Researcher: The target is a DNA-directed RNA polymerase sigma-70 factor from Bacillaceae.

Target sequence: MEEKKVRRAKKGDDKAFQELIEEEKNKLYRMAYIYVKNEDDALDIVQDTIYKAFISIKKLKEPRYFSTWLTRILIHSALDYMKKKNKVVPFEDMGDFPNSQHIRVEDELDLGEAIERLDPHYKTAIILRYYHDLPIKEIAALLKCPQGTVKTRIHRAIQQLKTDLERGESDERFI

Starting minibinder sequence: MRREDLEGLSIEEQIRKQLEYRFSPRSPAAEYVARTSPLELIREREEWLARRARGEGRPPPRWR

This is the structural model for those sequences.
Amino acid sequence: MEEKKVRRAKKGDDKAFQELIEEEKNKLYRMAYIYVKNEDDALDIVQDTIYKAFISIKKLKEPRYFSTWLTRILIHSALDYMKKKNKVVPFEDMGDFPNSQHIRVEDELDLGEAIERLDPHYKTAIILRYYHDLPIKEIAALLKCPQGTVKTRIHRAIQQLKTDLERGESDERFI
Amino acid sequence: MRREDLEGLSIEEQIRKQLEYRFSPRSPAAEYVARTSPLELIREREEWLARRARGEGRPPPRWR
Repeated sequence: MEEKKVRRAKKGDDKAFQELIEEEKNKLYRMAYIYVKNEDDALDIVQDTIYKAFISIKKLKEPRYFSTWLTRILIHSALDYMKKKNKVVPFEDMGDFPNSQHIRVEDELDLGEAIERLDPHYKTAIILRYYHDLPIKEIAALLKCPQGTVKTRIHRAIQQLKTDLERGESDERFI
Repeated sequence: MRREDLEGLSIEEQIRKQLEYRFSPRSPAAEYVARTSPLELIREREEWLARRARGEGRPPPRWR
């Protein structure tokens, strides 16, 4: 199944490679969009990811990790793209992002907006844990960091989201 | 992780739903990715890299 297709793709079977990517590409696009919030940029990141995967799949040592390996390529491509475009990731979401220009009128903090405001490392951990359903051990392997770091990022991300949703934390001197 | 009953769901379930819902593709670019073969997406990337190497501008989006 998956592992057999990966082994065939590593041997140059383009049809096997296409089948593997077909299963992943929509998820890759959604993930790219979370980072850049721009259709053209998200498409560029997805294409970059698929291209890099195509030229480097022979370097994947363990076929069972194909999806994780592909996700790592996407994360690196997205973060690099953000650095090149803005040289520094902006703290506020101002004017360049179509879905961020809309002001909420329901007078309640949207969880989706809170997720978008997360520090990129916290956001990455949340996406891997809850969108990709990866266990902590696999997230740590993917990000090449200790499991304790992953646990801390997830914990802090969830705490930040709870704080943002409660609206009672609005004072910047709260500490 | 803490359970949260904002809507009777844990915070983790709410996060999962928001990632699935809020970032679902609803745009011409997302539909383009969905309908376009991986090898064609690769070919477009190669063309973009070639144009950049020649000092040319970004190609127009291919929404179909």

Modeller: All structures and binding effects here are computed, not measured.

Researcher: The first mutant changes binder proline 25 to leucine. This loop proline rests against target Arg30. What happens?

Modeller: Predicted binding is stronger, and this becomes the parent sequence. The backbone at Leu25 now hydrogen-bonds to target Arg30, perhaps because removing the proline ring frees the loop to adjust.

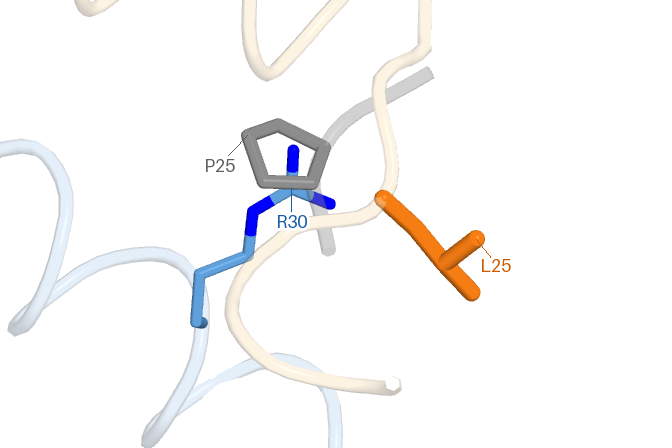
Proline 25 to leucine beside Arg30, with the old side chain gray, the new one orange and target residues blue. In every panel, a dashed line is a polar contact in that particular model; only those that persist from model to model count as bonds in the text.

Researcher: What about arginine 22 to tryptophan, leucine 25 to lysine and alanine 34 to glutamine? In helix 1, Arg22 touches target Gly112 and pairs with Glu116. The backbones at 25 and 34 bond to target Arg30 and Lys25, respectively.

Modeller: Predicted binding is about the same, so the parent stays. Trp22 trades the salt bridge for packing on target Ile34, Gly112 and Ile115. Position 25 loses steady contact, while Gln34 keeps its backbone bond. Gains and losses may cancel.

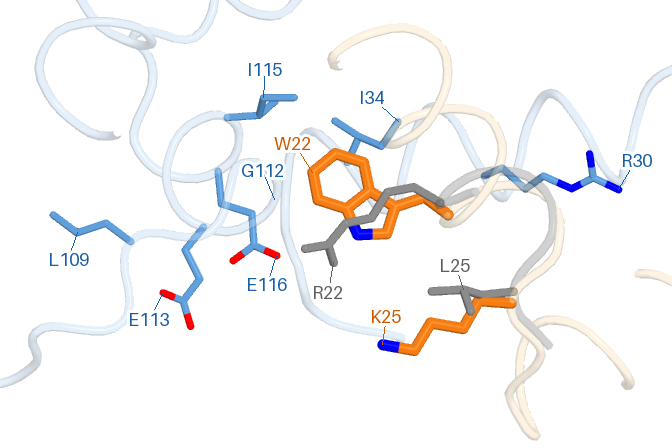
Arginine 22 to tryptophan and leucine 25 to lysine, near target Arg30, Ile34, Gly112, Ile115 and Glu116.

Researcher: And serine 37 to asparagine? This loop serine only grazes target Gln18, Glu22 and Lys25.

Modeller: The modelled interface is no better or worse, and Ser37 stays. Asn37 hydrogen-bonds to target Gln18, but such a bond may do little more than replace one with water.

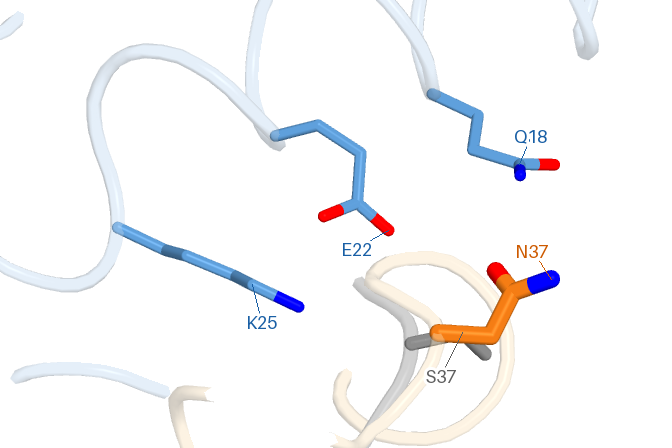
Serine 37 to asparagine, with target Gln18, Glu22 and Lys25.

Researcher: Take glutamine 18 to methionine with arginine 22 to leucine, both in helix 1. Gln18 lies against target Glu108, Leu111, Gly112 and Ile115, bonding to the Glu108 backbone. Arg22 still pairs with target Glu116.

Modeller: These are expected to help, and both enter the parent sequence. Met18 covers target Leu111, Gly112 and Ile115, and Leu22 reaches target Ile34. Nonpolar side chains probably suit this greasy surface enough to outweigh the lost polar bonds, though neither mutation can be credited alone.

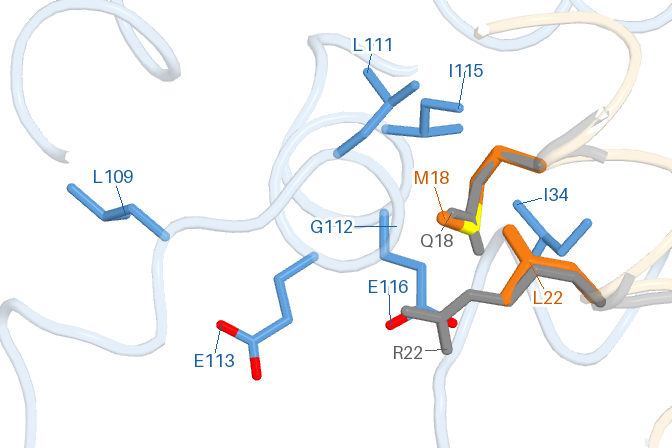
Glutamine 18 to methionine and arginine 22 to leucine, with target Ile34, Leu111, Gly112, Ile115 and Glu116.

Researcher: How about glutamate 12 to arginine, arginine 16 to leucine and leucine 25 to phenylalanine? Glu12 and Arg16, in helix 1, touch target Tyr130, and Arg16 pairs with target Asp133 despite nearby Arg129. Leu25 now only brushes target Arg30.

Modeller: Predicted binding is weaker, so all are dropped. Phe25 has a backbone bond to target Arg30, but Leu16 loses the salt bridge and Arg12 puts positive charge near target Arg129. Either change could be responsible.

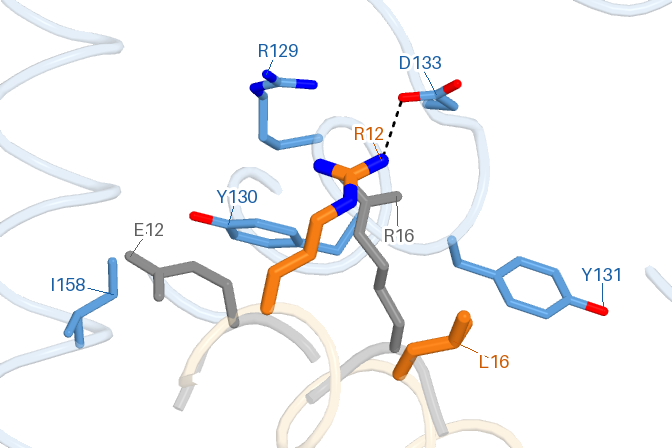
Glutamate 12 to arginine and arginine 16 to leucine, with target Arg129, Tyr130 and Asp133.

Researcher: Consider leucine 25 to threonine, arginine 35 to glutamate and arginine 58 to methionine. Leu25 and Arg35, the latter in helix 2, skim target Arg30 and Lys25, respectively. Arg58, in the tail, pairs with target Asp44.

Modeller: The modelled interface deteriorates, and the parent stands. Thr25 makes the backbone bond to target Arg30, Glu35 stays marginal and Met58 loses steady contact. Giving up positive charge opposite an acidic target helix is a plausible cost.

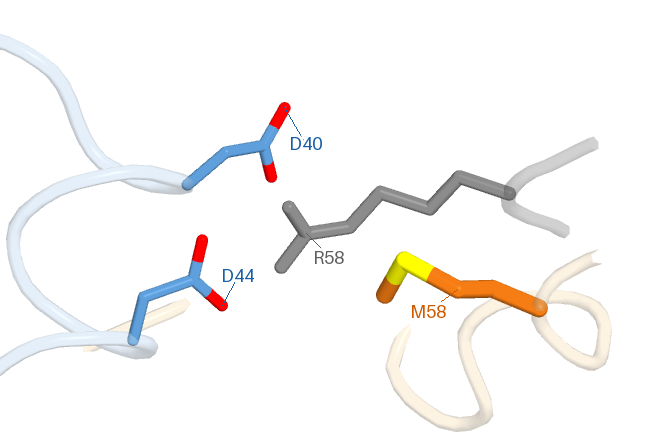
Arginine 58 to methionine, with target Asp40 and Asp44.

Researcher: What of proline 38 to tryptophan, tryptophan 48 to lysine and tryptophan 63 to tyrosine? In helix 3, Pro38 meets target Gln18, Ile21 and Glu22, while Trp48 has no lasting contact. Trp63, in the tail, lies on target Glu39 and Asp40.

Modeller: The modelled interface improves, and all three join the parent sequence. Trp38 spreads across target Asp14, Phe17, Gln18, Ile21, Ile50 and Phe54. Lys48 pairs with target Asp44 and hydrogen-bonds to Gln47. Tyr63 bonds to target Asp40 and packs against Glu39 and Leu43. Both added burial and a better match to the acidic surface could contribute.

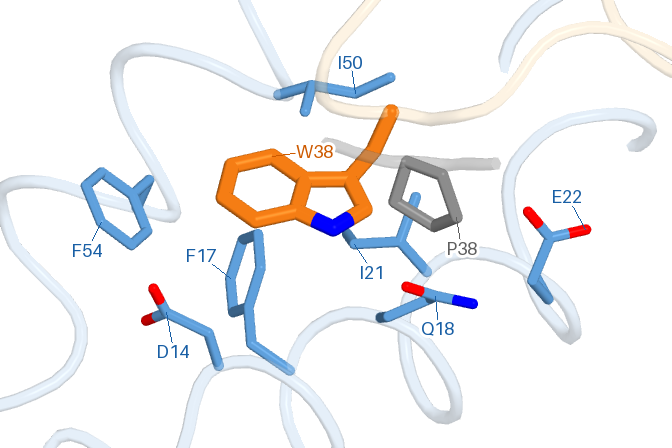
Proline 38 to tryptophan, among target Asp14, Phe17, Gln18, Ile21, Ile50 and Phe54.

Researcher: Suppose we make phenylalanine 23 to leucine, leucine 25 to serine and tryptophan 38 to proline. Phe23, ending helix 1, contacts target Lys27, Arg30, Met31, Ile34, Ile127 and Tyr131. Leu25 is marginal, and Trp38 covers the patch around target Phe17.

Modeller: That is expected to hurt, so none is kept. Leu23 no longer reaches target Lys27 or Ile127, and Pro38 leaves target Phe17, Ile50 and Phe54. Backbone bonds from 23 and 25 to target Arg30 apparently do not compensate, but the blame cannot be assigned to one position.

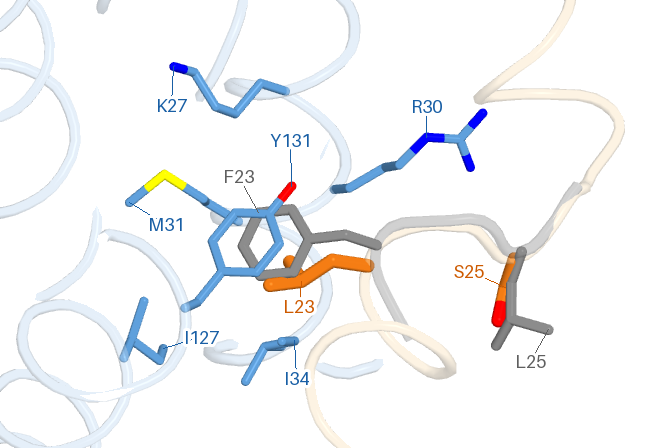
Phenylalanine 23 to leucine and leucine 25 to serine, with target Arg30, Met31, Ile34, Ile127 and Tyr131.

Researcher: Now methionine 1 to histidine, glutamine 14 to phenylalanine and tyrosine 21 to asparagine. The Met1 backbone bonds to target Glu108. In helix 1, Gln14 grazes target Leu111 and Leu165, and Tyr21 has no regular target partner.

Modeller: Predicted binding weakens, and the parent is unchanged. Phe14 packs on both leucines, but His1 loses the bond and Asn21 remains out of contact. Asparagine favors helices poorly, so the cost might lie within the binder.

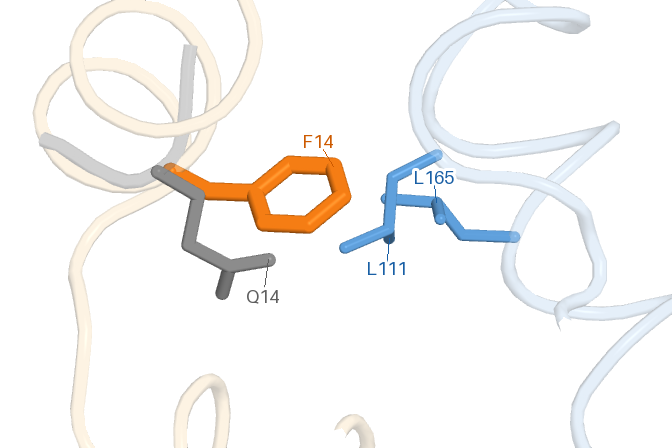
Glutamine 14 to phenylalanine, with target Leu111 and Leu165.

Researcher: What does tryptophan 38 to proline do alongside lysine 48 to arginine? Trp38 has its broad aromatic contact, and Lys48 binds target Asp44 and Gln47.

Modeller: Predicted binding hardly changes, so the parent stays. Pro38 covers less, but Arg48 keeps lysine's partners and adds a salt bridge to target Asp48. Either that offsets the loss, or Trp38 matters less than its size suggests.

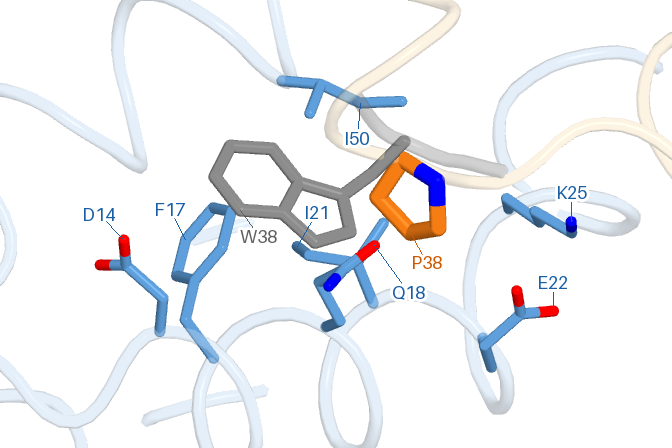
Tryptophan 38 to proline, with target Phe17, Gln18, Ile21, Glu22 and Ile50.

Researcher: And valine 33 to isoleucine with lysine 48 to tryptophan? Val33, in helix 2, packs on target Lys25 and Tyr29, with a backbone bond to the former. Lys48 holds target Asp44 and Gln47.

Modeller: The modelled interface deteriorates, and both are discarded. Ile33 extends to target Leu43 and Val46, but Trp48 makes no steady contact. This suggests that positive charge at 48 is useful, although crowding by Ile33 cannot be excluded.

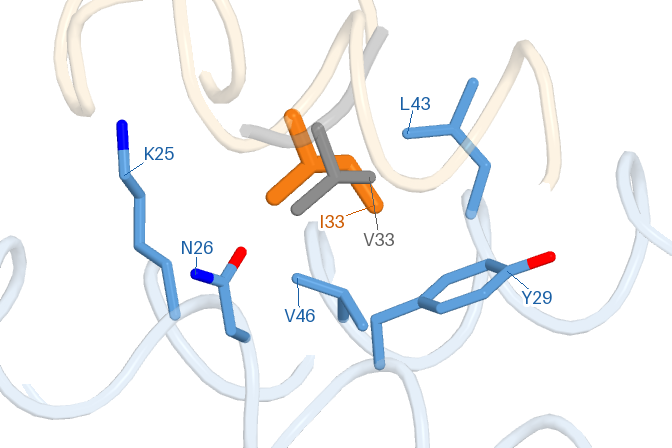
Valine 33 to isoleucine, with target Lys25, Tyr29, Leu43 and Val46.

Researcher: Take isoleucine 15 to valine, arginine 16 to phenylalanine and valine 33 to alanine. Ile15, in helix 1, touches target Tyr130 and Leu161, Arg16 pairs with target Asp133, and Val33 rests on target Lys25 and Tyr29.

Modeller: Predicted binding is much weaker, and the parent stands. Val15 falls short of target Leu161, Phe16 loses the salt bridge, and Ala33 retains only its backbone bond. The losses probably add up across both helices.

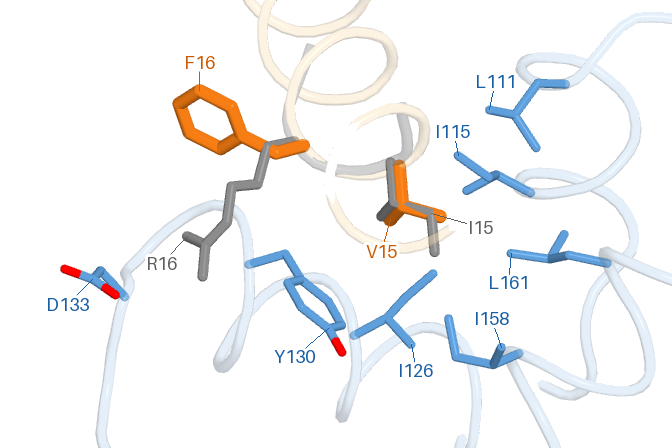
Isoleucine 15 to valine and arginine 16 to phenylalanine, with target Tyr130, Asp133 and Leu161.

Researcher: How do methionine 18 to arginine, phenylalanine 23 to tyrosine and valine 33 to glutamate fare? These residues sit against target Leu111, Met31 and Tyr29, respectively, among other neighbors.

Modeller: They are expected to hurt greatly and are dropped. No reliable bound arrangement emerges, so new contacts cannot be described. Putting charges and a hydroxyl into largely nonpolar contacts is a likely cause.

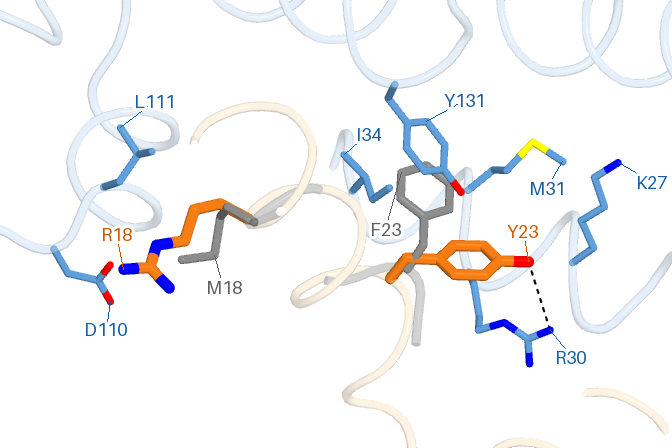
Phenylalanine 23 to tyrosine and methionine 18 to arginine, with target Met31, Ile34, Leu111 and Tyr131.

Researcher: What about alanine 30 to threonine and leucine 41 to arginine? Ala30, in helix 2, touches target Tyr29. Leu41, in helix 3, packs on target Gln47 and bonds to it through the backbone.

Modeller: Predicted binding is weaker, so neither is kept. Thr30 still touches target Tyr29. Arg41 hydrogen-bonds to target Gln47 without the packing, and binder Trp38 leaves target Phe17 and Gln18, hinting that helix 3 sits differently.

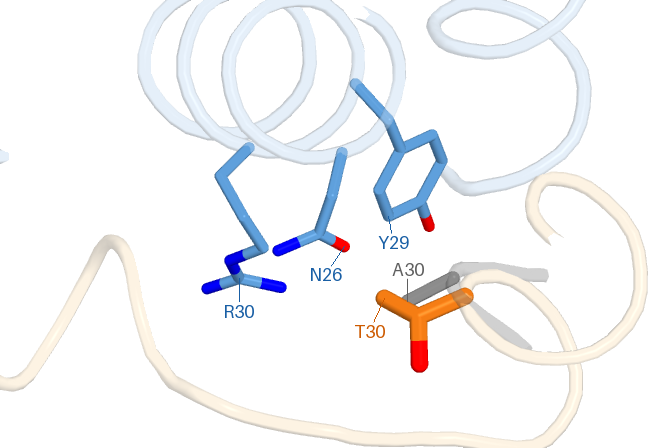
Alanine 30 to threonine, with target Asn26, Tyr29 and Arg30.

Researcher: Consider arginine 3 to leucine and arginine 45 to tyrosine. Arg3, near the N-terminus, touches target Asp107. Arg45, in helix 3, lies on target Gln47 and Tyr51 and pairs with Asp48.

Modeller: The modelled interface holds about level, and the parent stays. Leu3 moves to target Leu165 and Glu169. Tyr45 keeps arginine's neighbors and hydrogen-bonds to target Asp48, so it may be a fair substitute.

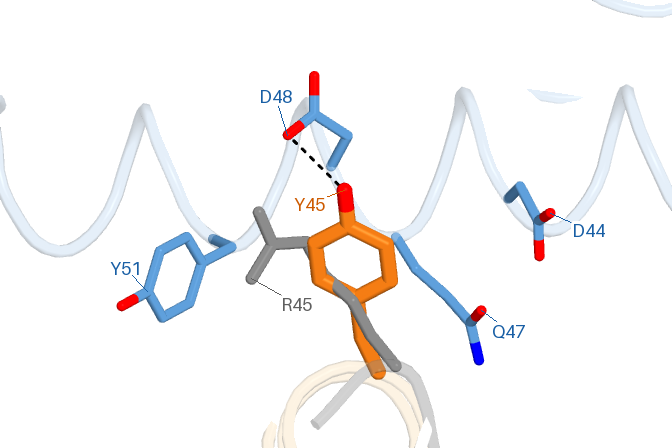
Arginine 45 to tyrosine, with target Asp44, Gln47, Asp48 and Tyr51.

Researcher: And phenylalanine 23 to serine with arginine 64 to alanine? Phe23 spans the site from target Lys27 to Tyr131, and the terminal Arg64 pairs with target Asp40.

Modeller: Predicted binding is essentially unchanged, and neither is adopted. Ser23 retains only target Arg30, Ile34 and Tyr131, and Ala64 loses contact. The neighboring binder loop gains contacts with target Tyr29, Tyr33 and Glu39, which may compensate. The large ring at 23 seems dispensable here.

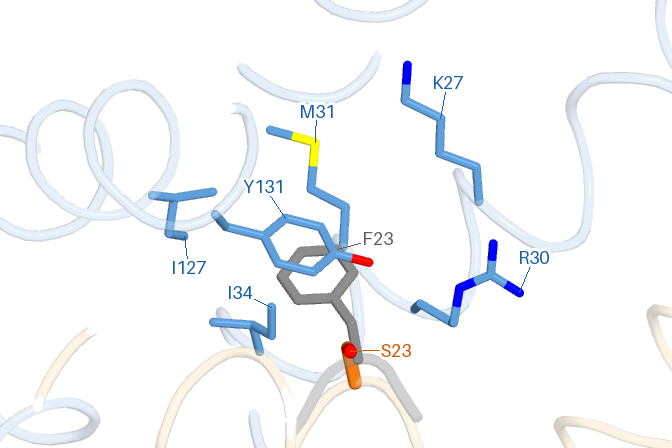
Phenylalanine 23 to serine, with target Arg30, Met31, Ile34, Ile127 and Tyr131.

Researcher: What follows from methionine 1 to isoleucine and arginine 16 to tryptophan? Met1 has its backbone bond to target Glu108, and Arg16 contacts target Tyr130 and Asp133.

Modeller: The pair is expected to hurt, so the parent remains. Ile1 swaps the bond for packing on target Leu111, while Trp16 scarcely reaches target Tyr130. Every Arg16 replacement so far loses the salt bridge and weakens predicted binding, though always alongside other mutations.

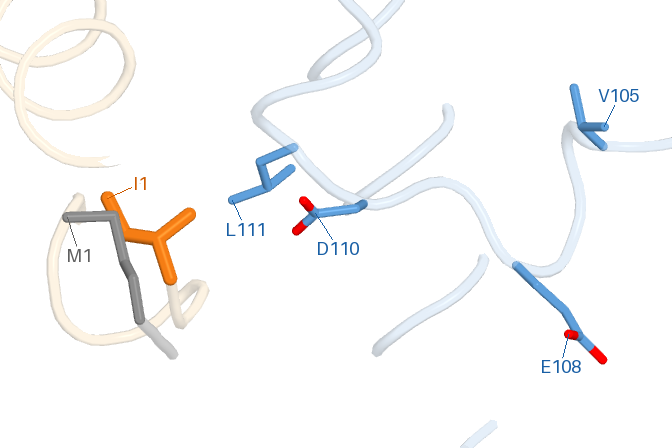
Methionine 1 to isoleucine, with target Glu108 and Leu111.

Researcher: What about leucine 41 to glutamate alone, where the leucine packs against target Gln47?

Modeller: The modelled interface deteriorates sharply, and Leu41 stays. Glu41 makes little contact with target Gln47, and binder Trp38 slips off target Phe17 and Gln18. A carboxylate is probably ill suited both to nearby target Leu43 and Ile50 and to that helix's negative charge.

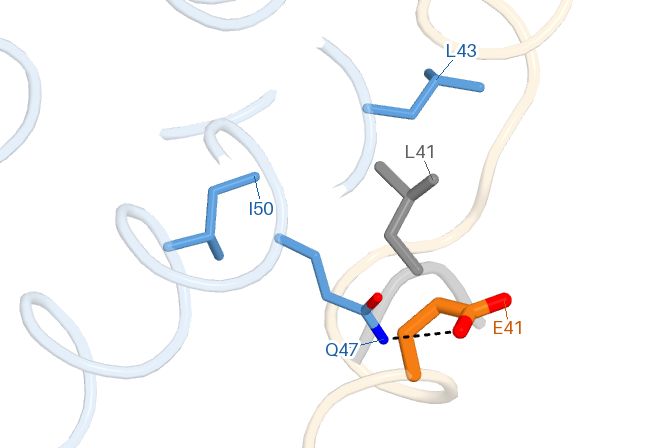
Leucine 41 to glutamate, with target Leu43, Gln47 and Ile50.

Researcher: Take arginine 3 to methionine, leucine 19 to glutamate and leucine 41 to methionine. Arg3 touches target Asp107 and Leu41 target Gln47. Leu19, in helix 1, nestles among target Ile115, Ile126, Ile127, Tyr130 and Tyr131.

Modeller: Predicted binding is far weaker, with no dependable model of the complex, so these are rejected. Burying the charge of Glu19 in a hydrophobic pocket is the likeliest cause, though it is not isolated.

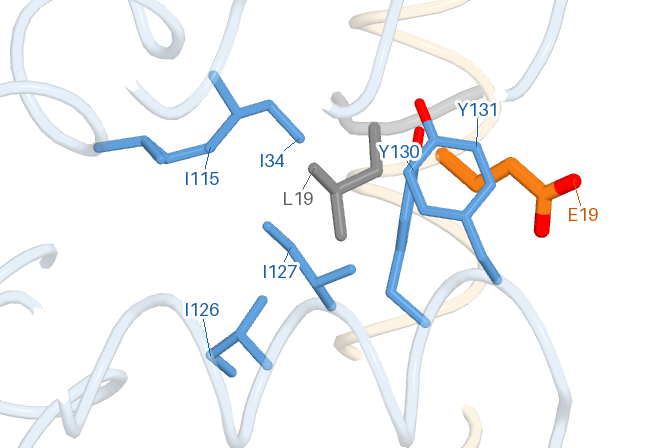
Leucine 19 to glutamate, among target Ile115, Ile126, Ile127, Tyr130 and Tyr131.

Researcher: Which design is best overall?

Modeller: The parent sequence carrying Met18, Leu22, Leu25, Trp38, Lys48 and Tyr63. Its predicted binding is far stronger than the starting design's, and its interface is modelled with confidence.

Final sequence: MRREDLEGLSIEEQIRKMLEYLFSLRSPAAEYVARTSWLELIREREEKLARRARGEGRPPPRYR

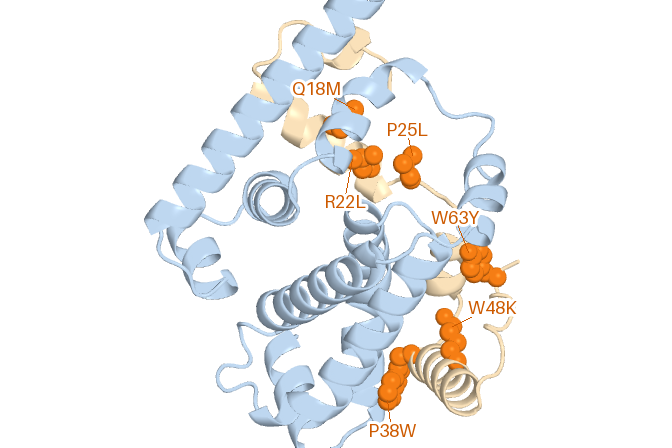
The final complex, with the target pale blue, the binder pale orange and side chains that differ from the start as orange spheres.

Researcher: What does this target want from a binder?

Modeller: The predictions favor nonpolar side chains at binder positions 15, 18, 19 and 22, against target Ile34, Leu111, Ile115, Tyr130 and Leu161. They also favor Val33 on target Tyr29, Leu41 beside target Gln47, and leucine over proline at 25. Large rings at 23 and 38 pack widely but can be replaced in some combinations.

Around that core, they favor charge matching: Arg16 opposite target Asp133, and positive side chains at 48 and 58 facing the acidic helix around target Asp44, where binder Tyr63 adds a hydrogen bond.

They disfavor glutamate at 41 most directly. Mutants with several changes also argue against charges at 18, 19 or 33, shrinking 15 and 33 together, and giving up the salt bridges at 16, 48 or 58 for nonpolar side chains.